A nanobody against a Bacillota RNA-binding protein

The starting design is a nanobody that sits against a helix and the neighbouring loops and strand of its target, an RNA-binding protein from Bacillota. Every structure and binding effect described here is computed, not measured.

Target sequence: MTHELKIQPKYFNDVLMGTKTFEIRKNDRNYKVGDMLILKEWVPGTRVYTGKELARKVTYITDYQQKPGYVVMAIE

Starting binder sequence: EVQLVESGGGLVQPGRSLTLSCAASGFTYSINPMGWYRQAPGKQRELVAAIKDDQTGYADSVKGRFTISRDNAKNSIYLQMNSLRPEDTALYYCAASLLGSTGLYWGQGTQVTVSS

Folding the sequences together gives this model.
Amino acid sequence: MTHELKIQPKYFNDVLMGTKTFEIRKNDRNYKVGDMLILKEWVPGTRVYTGKELARKVTYITDYQQKPGYVVMAIE
Amino acid sequence: EVQLVESGGGLVQPGRSLTLSCAASGFTYSINPMGWYRQAPGKQRELVAAIKDDQTGYADSVKGRFTISRDNAKNSIYLQMNSLRPEDTALYYCAASLLGSTGLYWGQGTQVTVSS
């Protein structure tokens, strides 16, 4: 399954650099290991997409010690 | 052995430009993310610009003023820094994220000082 997600420029840059290897999201999409995330750079101040995007695969999911309904996803 | 060697730092007046260079060796440059980080005294190190393939990203504080680029023939990345401000004063580090590693490889850093 492929999910398109907004990501702010700072986090987009850290994912691009390879230092941010996870995403924390409300699990309103029923994420599964093996799903693809399309991280679309989005600027909250102007509320527009920049046109930059990154594709990442979900490799691990946990809700351990998260707020109800939230998951941590490892991405590669 | 992975090596990253920065150069191009110096003392410049506000409003001026500098180009930083980073020569890389010991890995396949074109498939690994590379970037520039900076650390001012008493501050946390921050990512300034990143490049992987043809994709780039910039910190908000430098967007429009700084440009990262890559020269595959010289196995190098560059940071063109225009319209320099005193708040850009920092030790600038070249960094690479290598496949199969869990951390960044770092250069020694090059000092940029923007002052009257």

Numbering runs sequentially along each chain, not by an antibody scheme. Binder P33 in CDR1, Y37 and L47 in the framework, and A50 in CDR2 gather around target M17. In CDR2, Q55 hydrogen-bonds to target E53, while T56 and Y58 make backbone hydrogen bonds to target K52 and N13, respectively. L104 in CDR3 rests on target T19. All replacements are in the binder, and each is judged against the working design, the best so far.

Round 1. Problem: Binder A50 lies against L16 and M17 of the target helix. Could A50L boost predicted affinity? Solution: No, it is predicted to reduce binding greatly, so alanine stays. The variant has no reliable modelled placement, perhaps because leucine is too large for the space beside the helix.

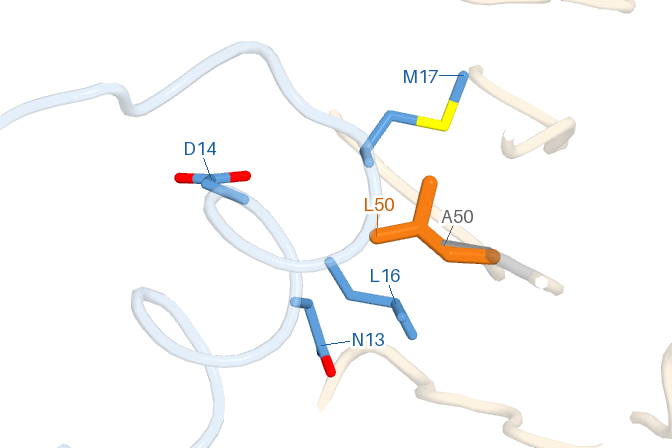
A50L laid onto the earlier pose, with the old side chain gray, the new one orange, and target N13, D14, L16 and M17 blue. Here and below, any dashes link polar atoms that lie close in one sampled model; some don't hold up in repeat predictions, and the text doesn't count them.

Round 2. Problem: Binder Q55 hydrogen-bonds to the backbone of target E53. Would you expect Q55L to help the binder engage? Solution: Yes, it should help, and it enters the working design. Leucine trades that bond for contact with target F12, L16, K52 and L54. Binder K52 now meets target L16, and binder L104 reaches target M17 as binder Y37 loses it. Covering a largely nonpolar patch probably outweighs the lost bond.

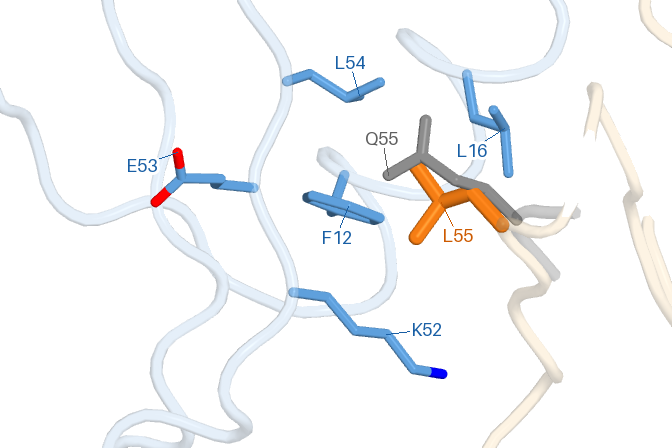
Q55L with target F12, L16, K52, E53 and L54.

Round 3. Problem: Binder A50 still touches target L16 and M17. Does A50V help or hurt? Solution: It is predicted to help, and is carried forward. Valine keeps those contacts and adds target N13, while binder Y37 regains target M17. A compact branched side chain seems to fill a gap that alanine leaves open and leucine overfills.

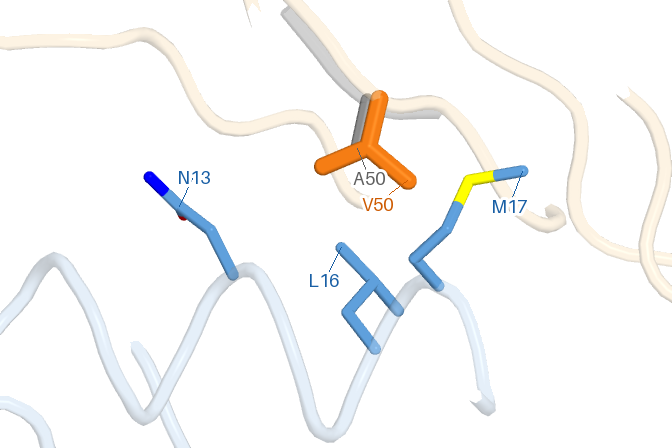
A50V with target N13, L16 and M17.

Round 4. Problem: S101 in CDR3 makes no lasting contact with the target. Could S101V strengthen modelled binding? Solution: No, binding is expected to stay level, and serine remains. Valine finds no consistent partner either, presumably because this position lies too far from the target.

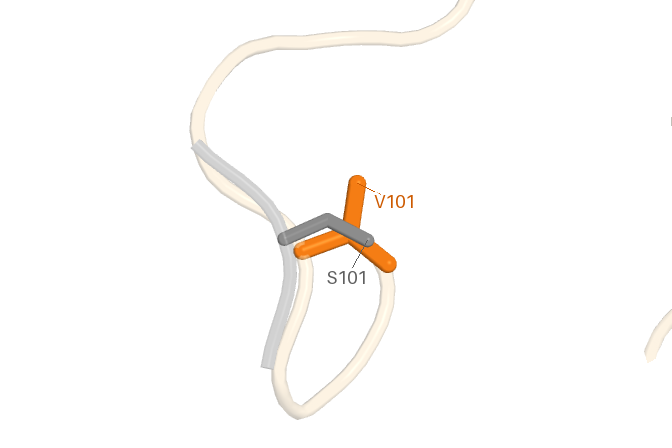
S101V, with no target residue near enough to draw.

Round 5. Problem: A96 in CDR3 only grazes target M17. Would you expect A96V to improve engagement? Solution: No, predicted engagement seems unaffected, so alanine is kept. Valine also just brushes that methionine, suggesting that its extra carbons cover little additional surface.

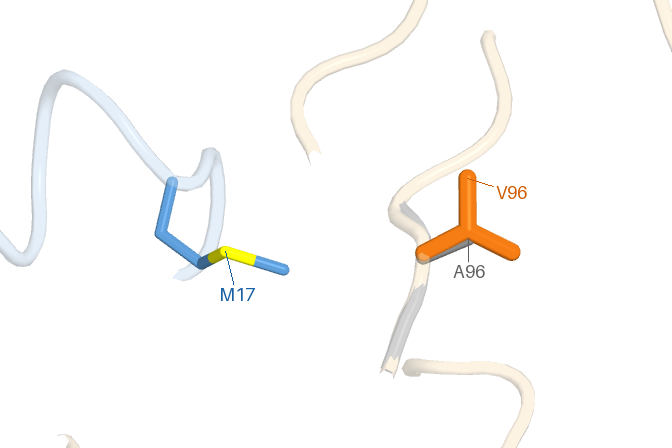
A96V beside target M17.

Round 6. Problem: Binder L55 nestles against target F12, L16, K52 and L54. Does L55M help or hurt? Solution: Neither, by prediction, and leucine stays. Methionine retains only target F12 and L16, so covering these helix residues with a flexible nonpolar chain may supply most of the benefit.

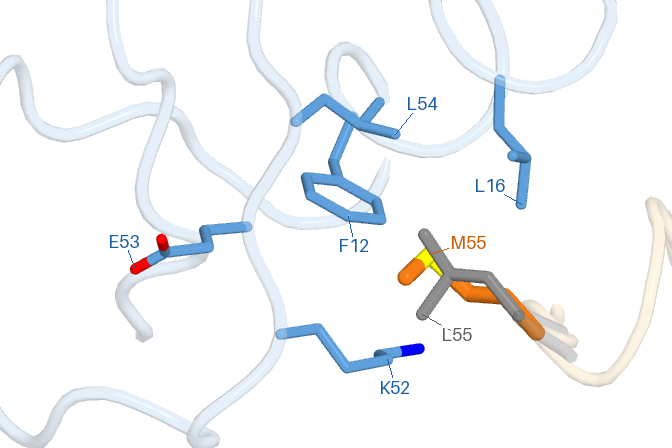
L55M with target F12, L16, K52, E53 and L54.

Round 7. Problem: G57 in CDR2 skims target N13, L16 and K52. Could G57L raise computed affinity? Solution: No, it is predicted to weaken binding sharply, and glycine remains. No dependable bound arrangement emerges. Glycine has no side chain, and adding one may prevent the close approach needed for the backbone hydrogen bonds on either side.

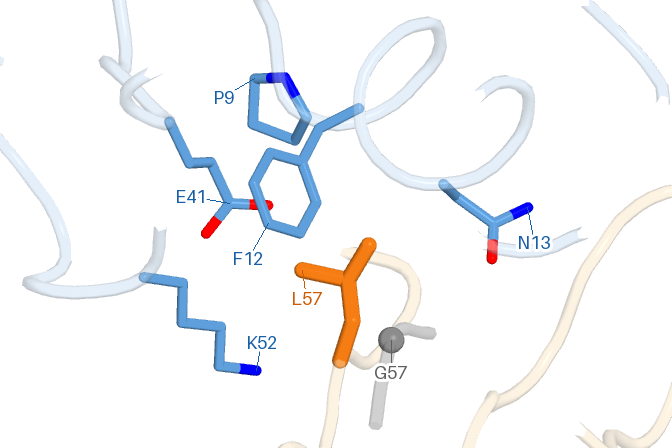
G57L with target P9, F12, N13, E41 and K52.

Round 8. Problem: Binder L104 leans on target M17 and T19. Would you expect L104E to help the binder engage? Solution: No, it is expected to hinder engagement severely, so leucine is retained. The modelled complex becomes uncertain. Glutamate plausibly removes useful nonpolar cover and brings a charge that is costly to take out of water.

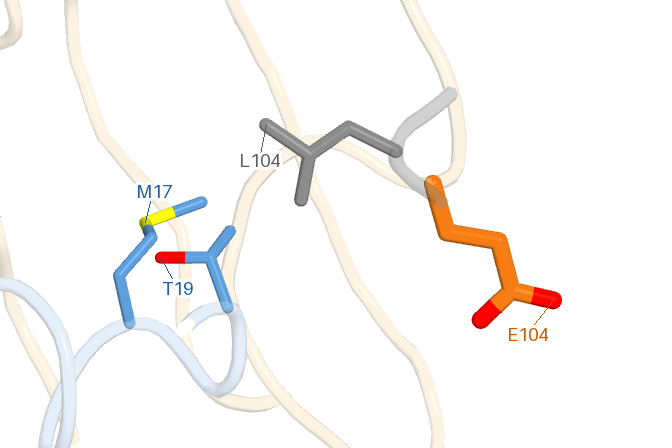
L104E laid onto the earlier pose, with target M17 and T19.

Round 9. Problem: G35 in CDR1 makes only glancing contact with target M17. Does G35Y help or hurt? Solution: It hurts predicted binding badly and is dropped. The binder can no longer be placed with confidence. The ring may occupy the space that the target methionine needs.

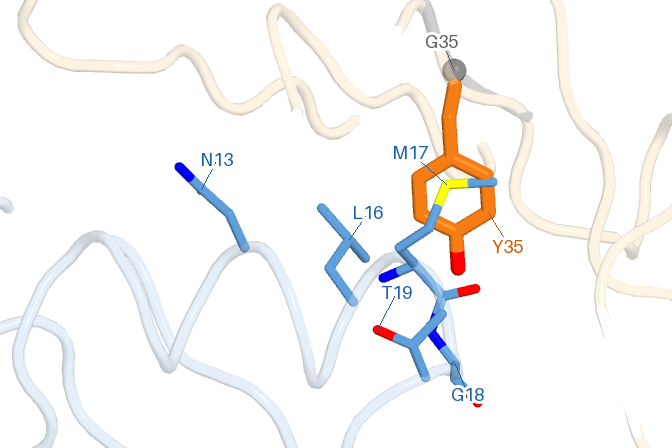
G35Y laid onto the earlier pose, with target N13, L16, M17, G18 and T19.

Round 10. Problem: Binder L55 covers target F12, L16, K52 and L54. Could L55Y boost modelled binding? Solution: No, it is predicted to reduce binding, and leucine stays. Tyrosine loses target L54 but touches and hydrogen-bonds to target N13 and E41, while binder S97 settles against target M17. Extra contacts need not mean improvement: the rigid ring may fit less comfortably, and the new bonds may merely replace bonds to water.

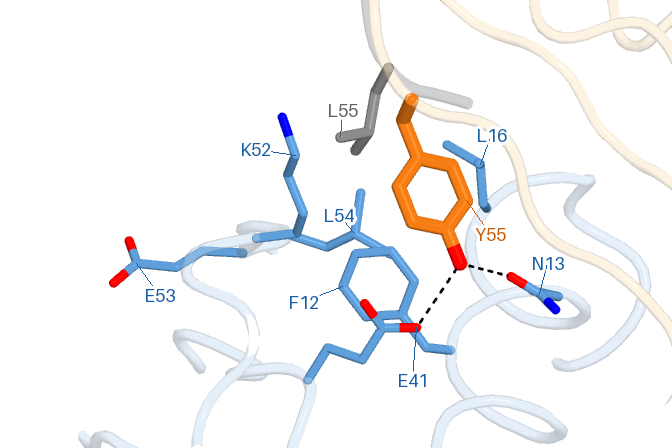
L55Y with target F12, N13, L16, E41, K52, E53 and L54.

Round 11. Problem: Binder A96 lies just within reach of target M17. Would you expect A96D to aid engagement? Solution: No, it is expected to hinder engagement greatly, and alanine remains. No trustworthy complex is predicted. Since valine is tolerated here, the trouble is probably a buried charge rather than size.

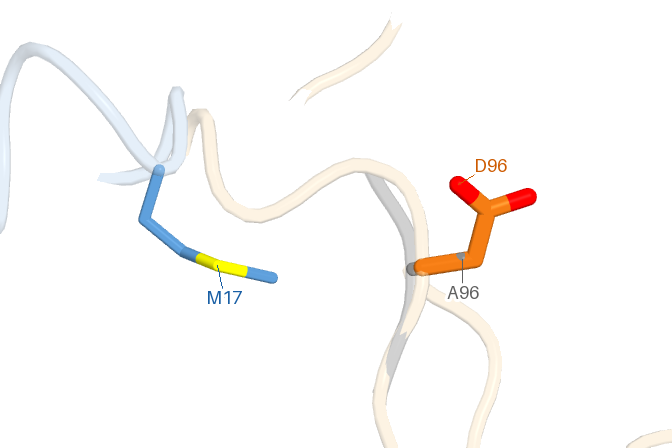
A96D laid onto the earlier pose, with target M17.

Round 12. Problem: Binder G57 lightly touches target N13, L16 and K52. Does G57K help or hurt? Solution: It is predicted to hurt a great deal, so glycine stays. The binder's position is unresolved, as it is with leucine. Similar results from charged and nonpolar side chains suggest a lack of room, or a backbone shape that needs glycine.

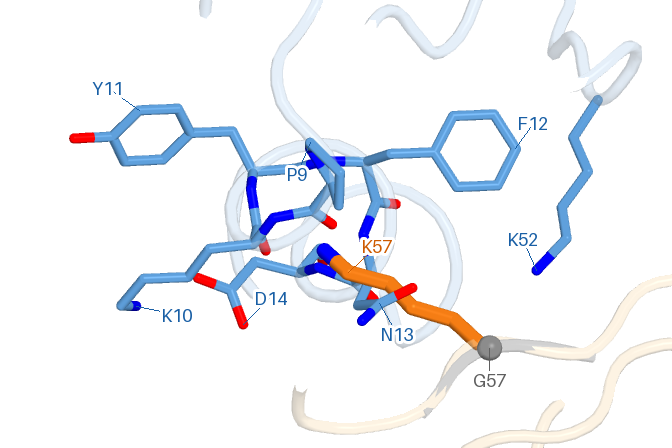
G57K laid onto the earlier pose, with target residues including F12, N13 and K52.

Round 13. Problem: Binder P33 rests against target M17. Could P33A increase computed affinity? Solution: No, predicted binding stays about level, and proline is kept. Alanine touches the same methionine, so a small nonpolar surface appears sufficient without the ring.

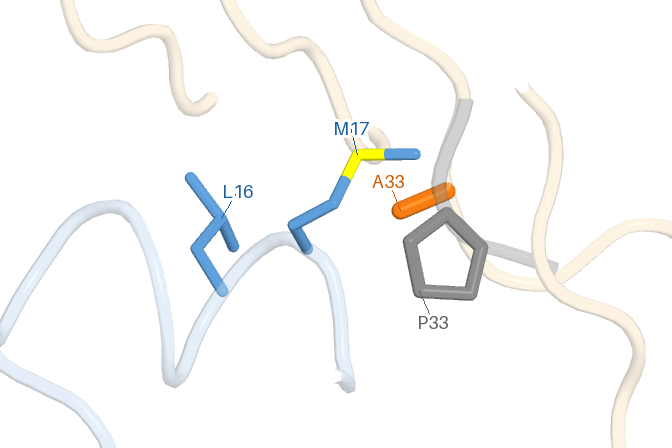
P33A with target L16 and M17.

Round 14. Problem: In the working design, S97 of CDR3 hydrogen-bonds to the backbone of target M17. Would you expect S97V to help? Solution: No, modelled engagement is about the same, and serine remains. Valine lies against that methionine instead, and the nonpolar contact may roughly repay the lost bond.

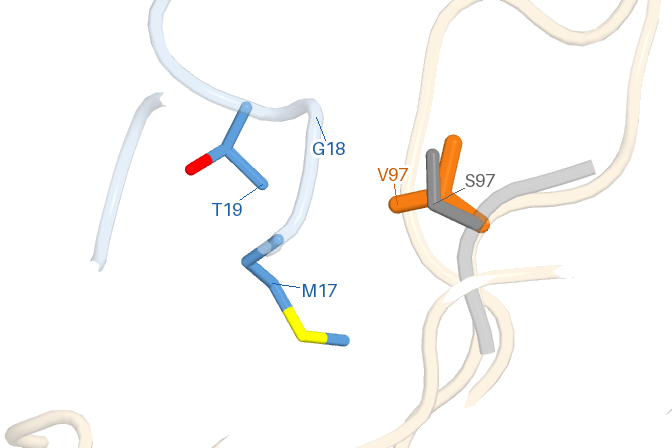
S97V with target M17, G18 and T19.

Round 15. Problem: Binder L55 contacts target F12, L16, K52 and L54. Does L55W help or hurt? Solution: It hurts computed binding and is not kept. Tryptophan touches only target F12 and K52. Binder S97 comes to rest on target M17, but binder Y58 loses its backbone bond to target N13. As with tyrosine, a bulky ring seems to fit poorly, here perhaps shifting CDR2.

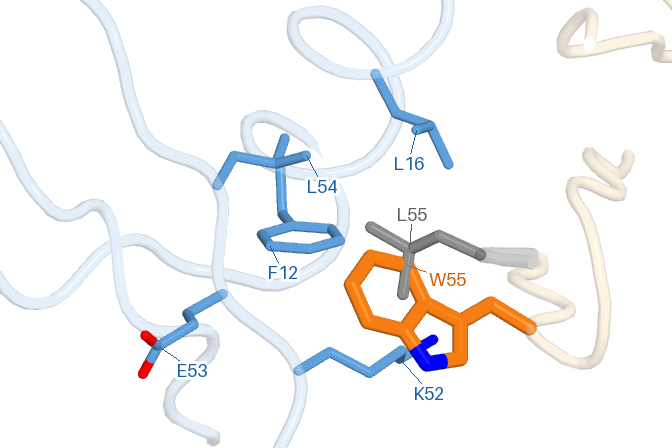
L55W with target F12, L16, K52, E53 and L54.

Round 16. Problem: Binder Y58 hydrogen-bonds through its backbone to target N13. Could Y58R tighten predicted binding? Solution: No, binding is expected to hold steady, and tyrosine stays. Arginine preserves the bond, presumably because a main-chain contact depends little on the side chain.

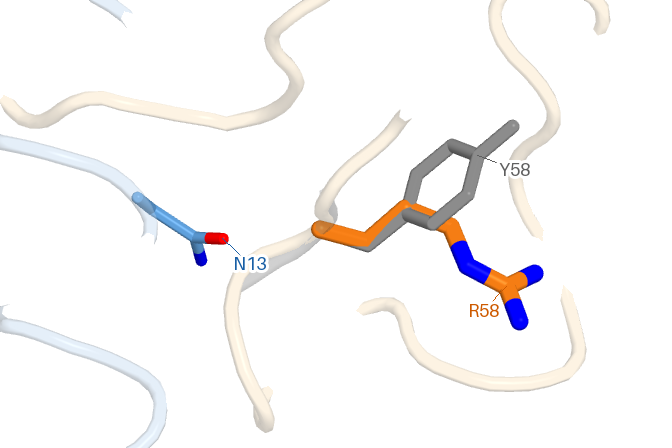
Y58R beside target N13.

Round 17. Problem: Binder S97 bonds to the backbone of target M17. Would you expect S97K to help the binder engage? Solution: Yes, it should help, and it joins the working design. Lysine gives up that bond and lies against target G18, just past the helix. Its length may reach surface that serine and valine cannot, though this contact alone does not clearly explain the gain.

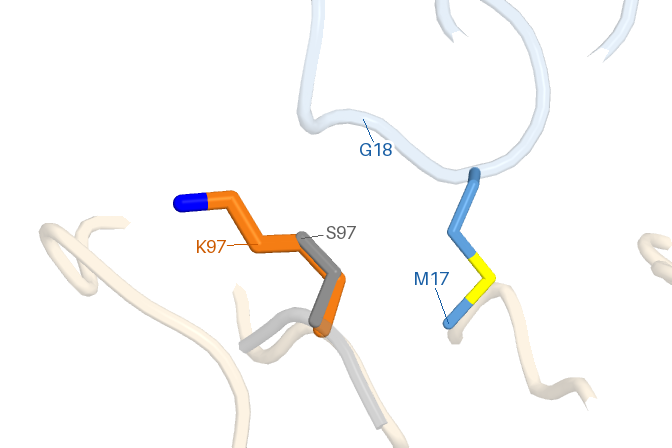
S97K with target M17 and G18.

The best design overall is A50V/Q55L/S97K, with a confidently modelled interface and far better predicted binding than the start.

Final binder sequence: EVQLVESGGGLVQPGRSLTLSCAASGFTYSINPMGWYRQAPGKQRELVAVIKDDLTGYADSVKGRFTISRDNAKNSIYLQMNSLRPEDTALYYCAAKLLGSTGLYWGQGTQVTVSS

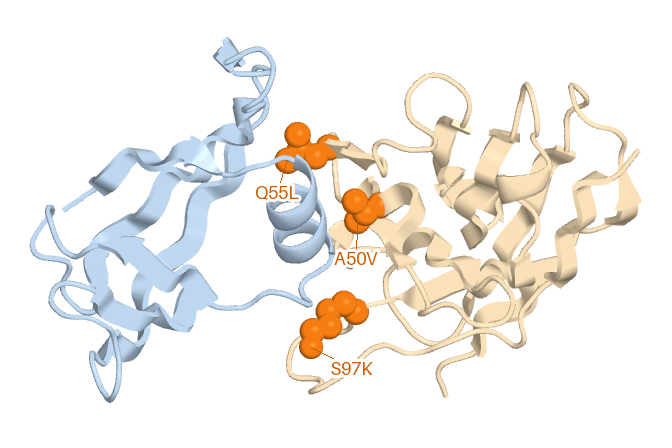
The whole final complex, with the target pale blue, the binder pale orange and the side chains of A50V/Q55L/S97K as orange spheres.

What does this target want from a binder? The predictions favor closely fitted nonpolar cover for its helix. In the final complex, binder P33, Y37, L47 and V50 surround target M17, while binder V50, K52 and L55 meet target L16. Valine suits position 50, and leucine or methionine suits 55. Binder T56 and Y58 supply backbone hydrogen bonds, and along the adjoining target loop, lysine at binder position 97 meets G18 and leucine at 104 meets T19.

The predictions also favor keeping binder glycines 35 and 57, and avoiding leucine at 50, large aromatic rings at 55, and acidic side chains at 96 and 104. Binder positions 33, 58 and 101 tolerate the replacements tried, but faint contact is no promise of tolerance, as positions 35, 57 and 96 show.